User: How can a nanobody cover a site where exposed aromatic rings sit beside charged side chains and polar backbone groups, when burying a polar group without a partner is costly? The target is a DUF1905 domain-containing protein from Actinomycetes.

Target sequence: MDGDIGAGDTEFVFAGRVVEWRGPAPYYFVPVPDEESADIAAVAALATYGWGVIPVRARIGGTAFETSLFPKDGGYLLPLKNAVRKPEELAAGDDVRVEMEVLLRRP

Starting nanobody: QLQLVESGGGLVQAGGSLRLSCTASGSALIMGWFRQGPGKEREFVAVIYVIFGDTYYVDSVKGRFTISRDNAKNTLYLQMNSLKSEDTAVYYCAALVIGDYLYEEYWGKGTRVTVSS

In silico complex, binder last:
């Protein structure tokens, strides 16, 4: 909490639907909605650290986690690792509410 | 533990081409190339999101460099065309593996590219 004046520019709450993406193994993501993706892009240069991905801290249900957003088709995808999916019993097609903060790196 | 071994560096004249290779000992979610020029900090060059096949490049190499991957050989490539003296650097293959809580980065030892005028 605790009243950081800049927190509104880097904190997001949104709903999304879990999707499965096939690679060598199945991967799971929550697409970030277009409006939030645009806001994230506006701060991306302050957050990204050399991989083109955006470090975030997120919470779904009772589970908090850190990961990085993957850019895709002009937007972003939030990866869901097993440590998130299993406690929250998430499967492809499920709707979730995501609380998320973009992690800014300071020089 | 993921191991990355680069090859293909060398001396090339400006305007020339080189192809770098990086063989990985296992799978990664994201793979990429970074470089460190003389007296400079290491900088991002290109990344491929292995699952999607999508690629992303630093602006200074767009149109000149192409990252690609051969899944059968577990090998990452960087095709570098229209090389400039400013491309002189040690090029590092890198991979990102997303673990249960945090991501883990793995790095090769690097391969030197020298572009002469």
């Amino acid at each position: 909490m605790d009243g950081d004046i800049g927190a509104g520019d880097t904190e997001f709450v949104f709903a999304g639907r879990v999707v499965e993406w096939r690679g060598p193994a199945p991967y799971y993501f929550v697409p970030v909605p277009d409006e939030e993706s645009a806001d994230i892009a506006a701060v991306a240069a302050l957050a990204t650290y050399g991989w083109g991905v955006i470090p975030v801290r997120a919470r779904i249900g009772g589970t908090a986690f850190e990961t990085s957003l993957f850019p895709k088709d002009g937007g972003y995808l939030l990866p869901l690792k097993n440590a998130v999916r299993k406690p929250e019993e998430l499967a492809a097609g499920d709707d979730v509410r995501v609380e998320m903060e973009v992690l800014l790196r300071r020089p | 533990q993921l191991q990355l071994v680069e090859s293909g560096g060398g001396l090339v004249q400006a305007g020339g081409s080189l192809r770098l290779s990086c063989t990985a000992s296992g799978s990664a979610l994201i793979m990429g190339w970074f470089r460190q020029g003389p007296g400079k900090e290491r900088e991002f060059v290109a990344v491929i999101y292995v699952i999607f096949g999508d690629t992303y490049y630093v602006d200074s190499v767009k149109g000149r460099f192409t990252i690609s991957r051969d899944n059968a050989k577990n090998t990452l490539y960087l095709q570098m065309n229209s090389l400039k003296s400013e491309d002189t650097a040690v090029y590092y293959c890198a991979a990102l593996v997303i673990g249960d809580y945090l991501y883990e980065e793995y790095w090769g030892k690097g391969t030197r590219v020298t572009v002469s005028s």

Model: It has to balance nonpolar packing against the loss of hydrogen bonds to water. All structures and outcomes here are computed, not measured. Numbering runs sequentially along each chain, without an antibody scheme, and every change is in the binder.

User: Binder Tyr101 only grazes target Glu66 and Ala83. What does phenylalanine in its place do?

Model: Predicted affinity is essentially unchanged, so the starting design remains the baseline. Phe101 finds no lasting contact, which suggests the hydroxyl contributes little.

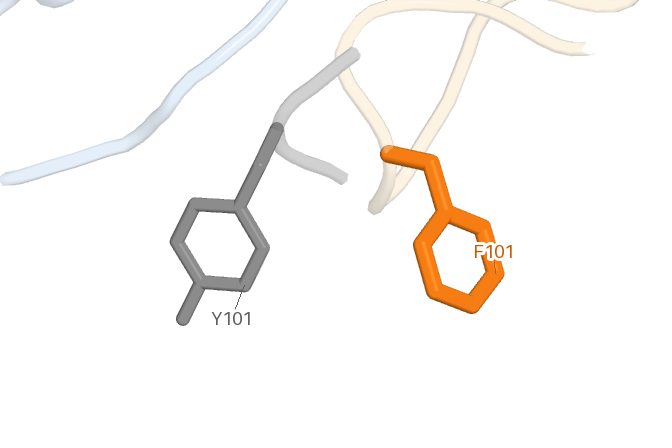
Phenylalanine (orange) in place of Tyr101 (gray, overlaid on the new pose), with no target residue, elsewhere blue, near enough to draw. Only one of the repeated predictions is pictured each time, with dashes for its possible hydrogen bonds; only those that persist from model to model count as bonds in the text.

User: What about leucine in place of Ile98, which rests against target Phe70 and Lys81?

Model: The predicted effect is neutral, and the baseline stays. Leu98 meets target Pro79 and Lys81, while binder Tyr49 loses its hydrogen bond to the backbone of target Gly52. The two isomers seem to offer comparable packing.

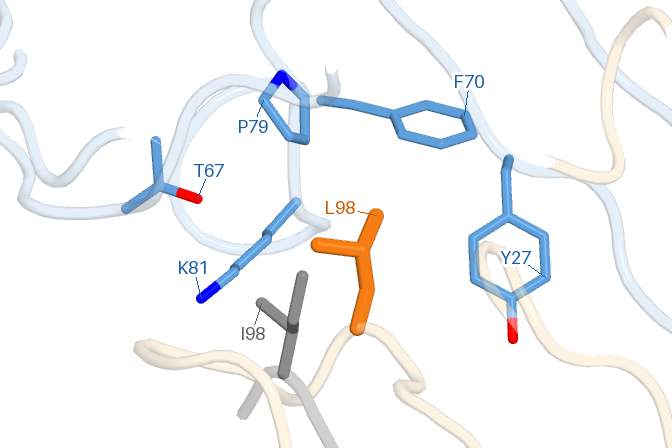
Leucine in place of Ile98, with target Phe70, Pro79 and Lys81.

User: Suppose that leucine comes with aspartate in place of Leu29 and proline in place of Ile51. Leu29 touches target Tyr27 and Phe70; Ile51 touches target Trp21 and Tyr27, and its backbone hydrogen-bonds to Trp21.

Model: Predicted affinity increases greatly, and all three changes enter the baseline. Asp29 hydrogen-bonds to target Tyr27 and forms a salt bridge with Lys81. Pro51 keeps the backbone bond and nestles against target Tyr27, Phe29 and Phe70, while Leu98 also meets Phe70. Polar pairing and a rigid ring among the aromatics plausibly help, though neither is tested alone.

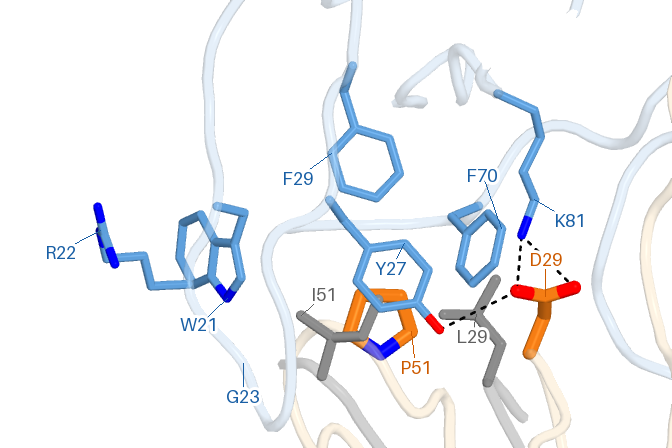
Proline in place of Ile51 and aspartate in place of Leu29, with target Trp21, Tyr27, Phe29, Phe70 and Lys81.

User: What follows from isoleucine in place of Pro51, phenylalanine in place of Leu98 and aspartate in place of Tyr103? Pro51 and Leu98 share target Phe70, and Tyr103 touches target Tyr49.

Model: The predicted effect is negative, so none is kept. Ile51 lacks the backbone bond to target Trp21, and Phe98 stays on Phe70. Asp103 pairs with target Lys81 as binder Asp29 loses it, so the new salt bridge may merely replace an old one.

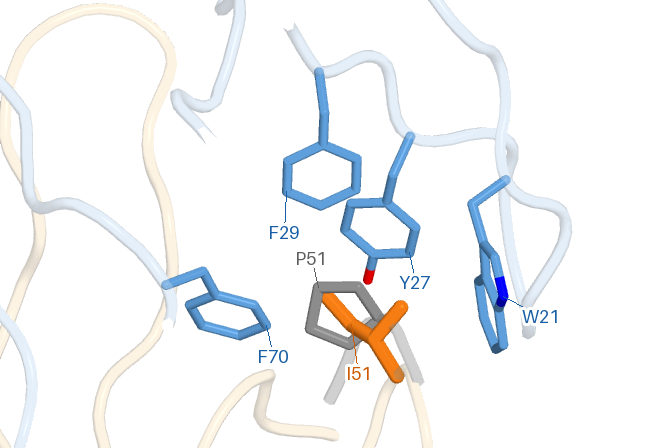
Isoleucine in place of Pro51, with target Trp21, Tyr27, Phe29 and Phe70.

User: Consider isoleucine in place of Asp29, methionine in place of Val47 and leucine in place of Pro51. On the target, Asp29 engages Tyr27 and Lys81, Val47 touches Trp51, and Pro51 sits in the aromatic cluster.

Model: This step is expected to reduce affinity sharply and is discarded. No reliable binding arrangement emerges, so contacts cannot explain the loss.

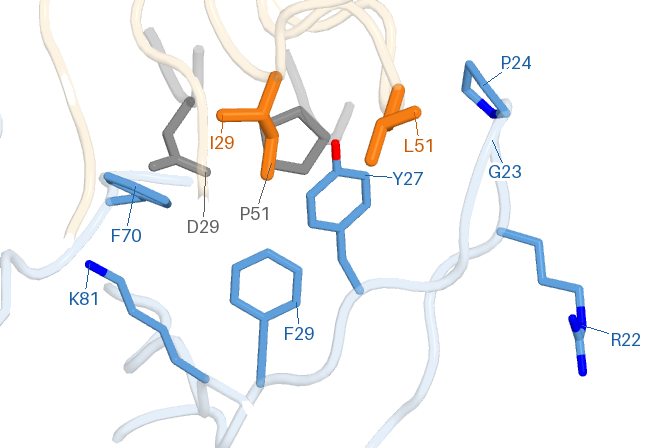
Leucine in place of Pro51 and isoleucine in place of Asp29, with target Tyr27, Phe29, Phe70 and Lys81.

User: And leucine in place of Gly32, aspartate in place of Phe52 and histidine in place of Gly99? The glycines skim target Trp51 and Glu66, respectively; Phe52 lies among target Trp21, Phe29, Phe70, Lys72 and Leu77.

Model: Predicted affinity decreases steeply, and the baseline holds. The binder cannot be placed with confidence. A carboxylate in that largely nonpolar pocket could be costly, but so could enlarging either glycine.

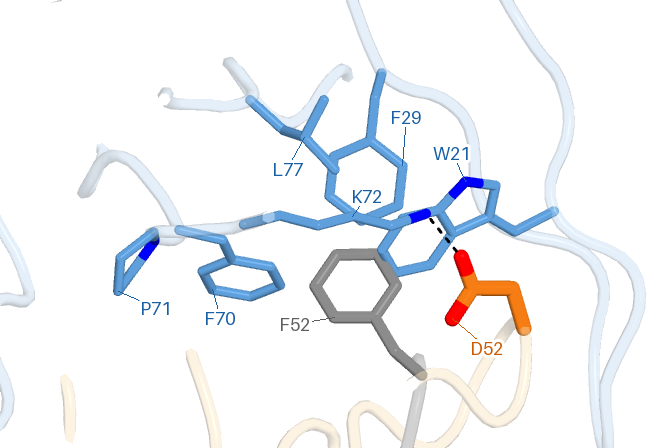
Aspartate in place of Phe52, with target Trp21, Phe29, Phe70, Lys72 and Leu77.

User: How about methionine in place of Val47, histidine in place of Pro51 and tyrosine in place of Phe52? Val47 contacts target Trp51, and the others share target Phe29 and Phe70.

Model: The predicted effect is strongly negative, and the changes are dropped. The modelled complex is too uncertain to show which is responsible.

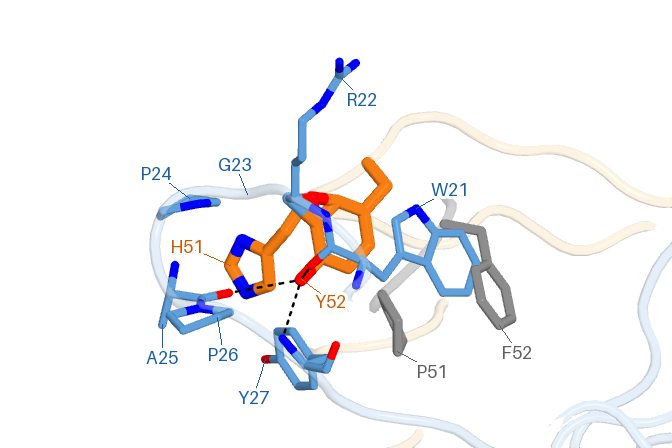
Tyrosine in place of Phe52 and histidine in place of Pro51, with target Trp21, Pro24 and Tyr27.

User: Take glutamate in place of Asp29, glycine in place of Tyr56 and phenylalanine in place of Tyr103. On the target, Asp29 pairs with Tyr27 and Lys81, Tyr56 brushes Pro71, and Tyr103 meets Tyr49.

Model: Together they are expected to reduce affinity, so the baseline stands. Glu29 keeps the salt bridge but touches target Tyr27 without a hydrogen bond, perhaps because it is too long. Gly56 has no stable partner, and Phe103 retains the old contact.

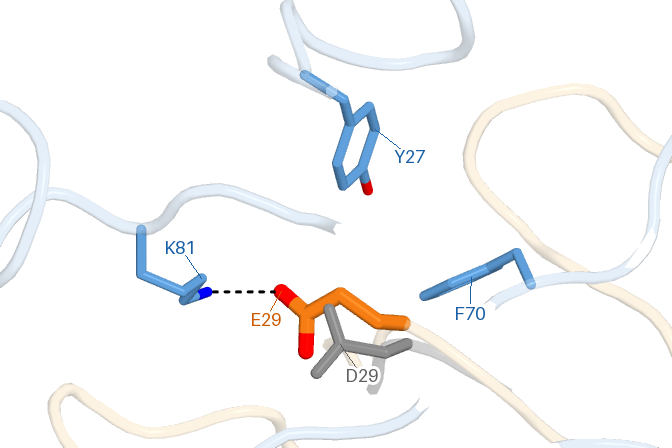
Glutamate in place of Asp29, with target Tyr27, Phe70 and Lys81.

User: Binder Ile30 lies against target Trp51, Val53 and Phe70. What does valine in its place do?

Model: Predicted affinity increases, and Val30 joins the baseline. It still touches target Trp51 and Phe70. The smaller branched side chain may fit more easily, but no new contact explains the gain.

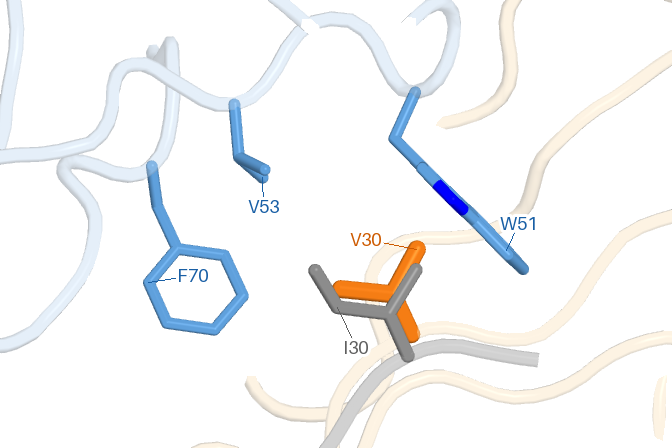
Valine in place of Ile30, with target Trp51, Val53 and Phe70.

User: What of glutamate in place of Asp100, leucine in place of Tyr101 and serine in place of Leu102? The first two touch target Ala83, with Asp100 hydrogen-bonding to its backbone, while Leu102 scarcely reaches target Glu66.

Model: The predicted effect is strongly positive, and all three are carried forward. Glu100 hydrogen-bonds to the backbones of target Asn82 and Ala83, and Leu101 rests on target Phe65 and Ala83. Leu101 and Ser102 both form backbone-to-backbone hydrogen bonds with target Glu66. The trio probably lets the loop pair with that strand, and the gain comes despite binder Asp29 losing its salt bridge.

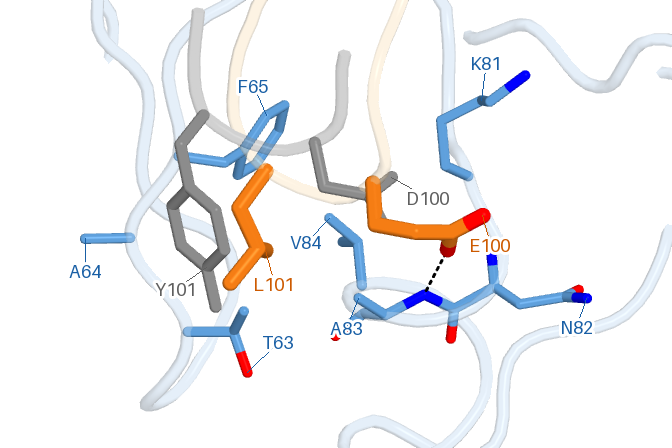
Glutamate in place of Asp100 and leucine in place of Tyr101, with target Phe65, Asn82 and Ala83.

User: Now try aspartate in place of Leu98, leucine in place of Gly99 and asparagine in place of Tyr103. In this baseline, Leu98 contacts target Phe70, Pro79 and Lys81, Gly99 grazes Lys81, and Tyr103 covers target Pro55, Glu66 and Thr67.

Model: Predicted affinity decreases greatly, so the step is set aside. Leu99 reaches target Thr67, Ser68 and Phe70, but Asp98 and Asn103 hold no steady contacts. The new packing apparently cannot replace that of two large side chains.

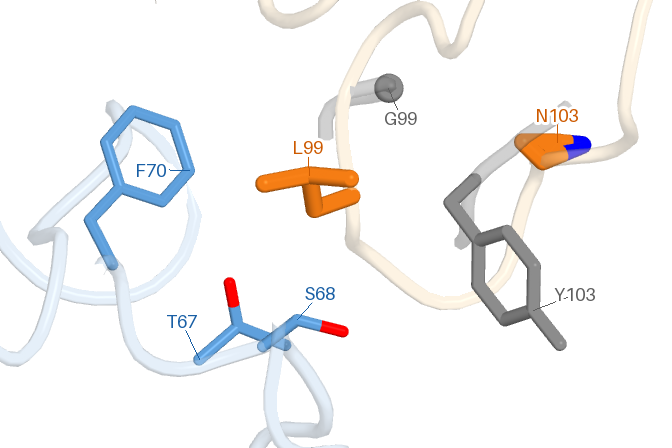
Leucine in place of Gly99 and asparagine in place of Tyr103, the old binder overlaid on the new pose, with target Thr67, Ser68 and Phe70.

User: What happens with tyrosine in place of Val30, leucine in place of Phe52 and tyrosine in place of Ala94? Val30 and Ala94 both touch target Trp51, and Phe52 occupies the aromatic pocket.

Model: A large decrease in affinity is predicted, leaving the baseline as it is. Tyr30 hydrogen-bonds to target Ser68 and Leu69, Tyr94 meets target Val53, and Leu52 misses target Lys72 and Leu77. Binder Phe34 and Val47 lose target Trp51, suggesting that the added bulk disturbs its enclosure.

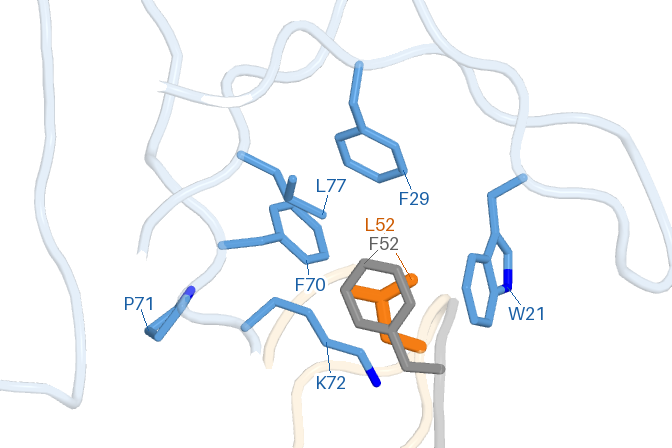
Leucine in place of Phe52, with target Trp21, Phe29, Phe70, Lys72 and Leu77.

User: And tyrosine in place of Phe52 alone, in that same pocket?

Model: Affinity is expected to stay about level, and Phe52 remains. Tyr52 keeps target Trp21, Phe70 and Lys72 and hydrogen-bonds to the backbone of Pro71, possibly offsetting lost contact with Phe29 and Leu77.

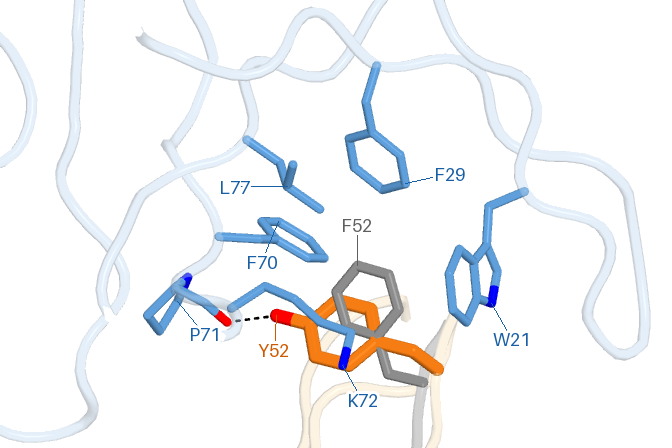
Tyrosine in place of Phe52, with target Trp21, Phe70, Pro71 and Lys72.

User: Consider aspartate in place of Ala94, asparagine in place of Leu98 and threonine in place of Ser102. Their present target partners are, respectively, Trp51, the patch around Phe70 and Pro79, and the Glu66 backbone.

Model: The predicted effect is strongly negative, and nothing carries over. Thr102 preserves the backbone bond, and Asn98 hydrogen-bonds to target Thr67, Ser68 and Lys81. Those bonds may not repay the loss of leucine's packing or the cost of placing charged Asp94 against target Trp51.

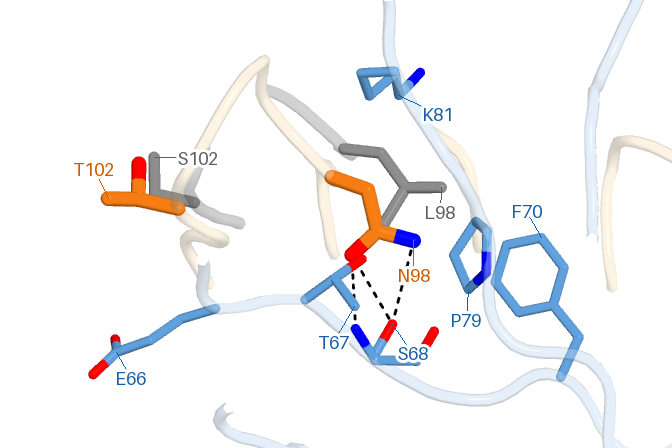
Asparagine in place of Leu98 and threonine in place of Ser102, with target Glu66, Thr67, Ser68 and Lys81.

User: What about glutamate in place of Asp29, glutamine in place of Gly32 and methionine in place of Ser102? Asp29 hydrogen-bonds to target Tyr27, Gly32 skims target Trp51, and Ser102 pairs with target Glu66.

Model: They are expected to reduce affinity greatly and are not adopted. Glu29 forms a salt bridge with target Lys81, and Gln32 bonds to the backbone of target Trp51. However, Glu29 and Met102 lack their predecessors' hydrogen bonds, and binder Val30 and Val47 leave that tryptophan, losses that probably outweigh the gains.

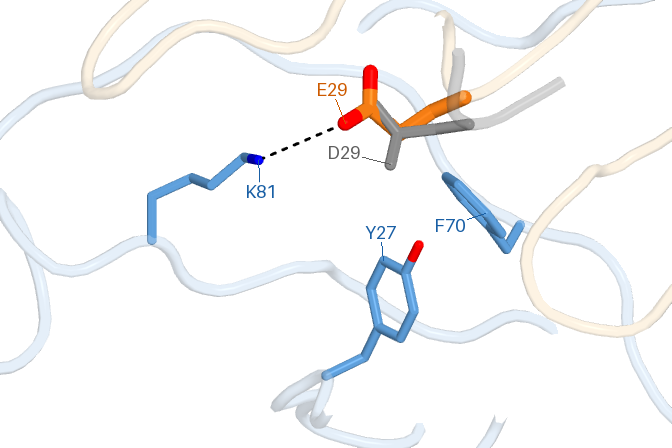
Glutamate in place of Asp29, with target Tyr27, Phe70 and Lys81.

User: Suppose glutamate in place of Asp29 comes instead with glycine in place of Ala28 and valine in place of Tyr103. Ala28 has no regular partner, Asp29 bonds to target Tyr27, and Tyr103 spans target Pro55, Glu66 and Thr67.

Model: Predicted affinity decreases, and the baseline is retained. Gly28 stays free, Glu29 trades target Tyr27 for Lys81, and Val103 reaches only target Thr67. Either the lost hydrogen bond or the reduced coverage could account for it.

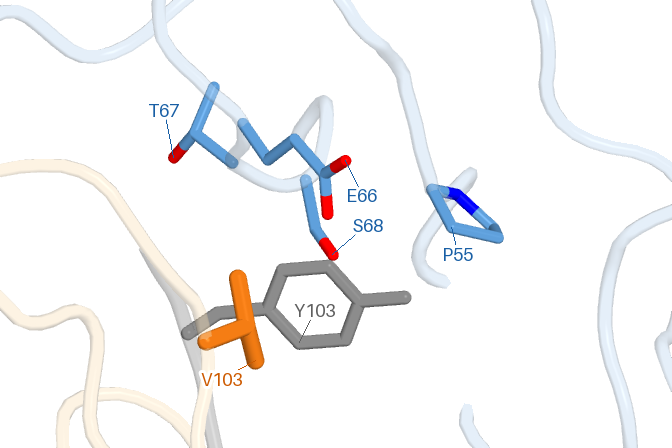
Valine in place of Tyr103, with target Pro55, Glu66 and Thr67.

User: What does aspartate in place of Tyr103 do by itself, on that same patch?

Model: The predicted effect is large and negative, so Tyr103 stays. Asp103 hydrogen-bonds to target Ser68 but gives up the ring's packing, and binder Phe44 and Val47 lose target Trp51. The ring likely helps seat the wider interface.

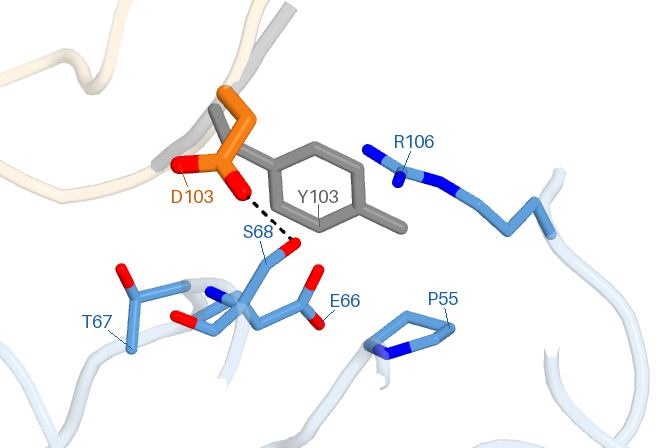
Aspartate in place of Tyr103, with target Pro55, Glu66, Thr67 and Ser68.

User: And glycine in place of Ala95, which lightly brushes target Trp51?

Model: Predicted affinity hardly moves, and Ala95 is kept. Gly95 makes similarly faint contact, so the methyl group seems to matter little.

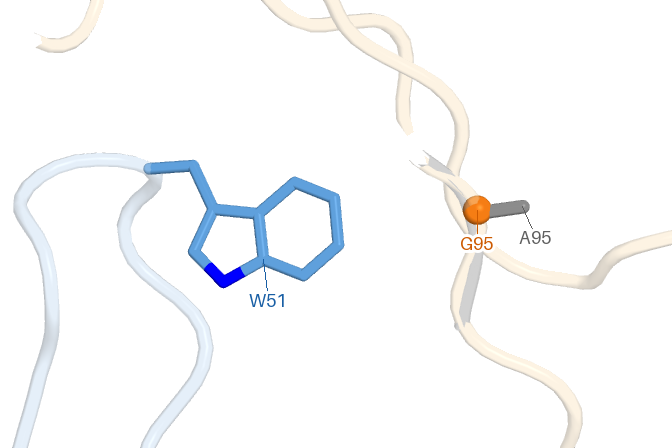
Glycine in place of Ala95, with target Trp51.

User: Which design comes out best overall?

Model: It is the baseline carrying Asp29, Val30, Pro51, Leu98, Glu100, Leu101 and Ser102. Its predicted affinity is far above that of the start, and its interface is modelled with confidence.

Final sequence: QLQLVESGGGLVQAGGSLRLSCTASGSADVMGWFRQGPGKEREFVAVIYVPFGDTYYVDSVKGRFTISRDNAKNTLYLQMNSLKSEDTAVYYCAALVLGELSYEEYWGKGTRVTVSS

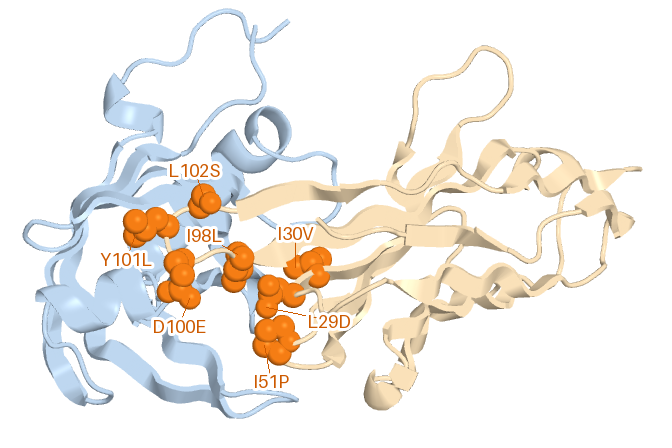
The whole final complex, with the target pale blue, the binder pale orange and side chains that differ from the start as orange spheres.

User: So what does this target want from a binder?

Model: The predictions favor nonpolar cover for its aromatic residues. Binder Pro51 and an aromatic ring at 52, phenylalanine or tyrosine, suit the cluster around target Trp21 and Phe70. Target Trp51 is enclosed by binder Phe34, Phe44, Val47 and Leu96, together with compact Val30 and Ala94.

They also favor an aliphatic side chain at binder position 98, a broad ring at 103, and between them a Glu100, Leu101 and Ser102 segment that hydrogen-bonds to the target backbone. Short, acidic Asp29 supplies a hydrogen bond to target Tyr27, and binder Asp54 pairs with target Lys72.

The predictions argue against small polar residues at binder position 103. They also disfavor polar residues at 98, charge at 52 or 94, extra bulk at 30, 32 or 94, and replacing Pro51, although that evidence comes from combined changes. Above all, they discourage giving up established packing for an extra hydrogen bond or salt bridge.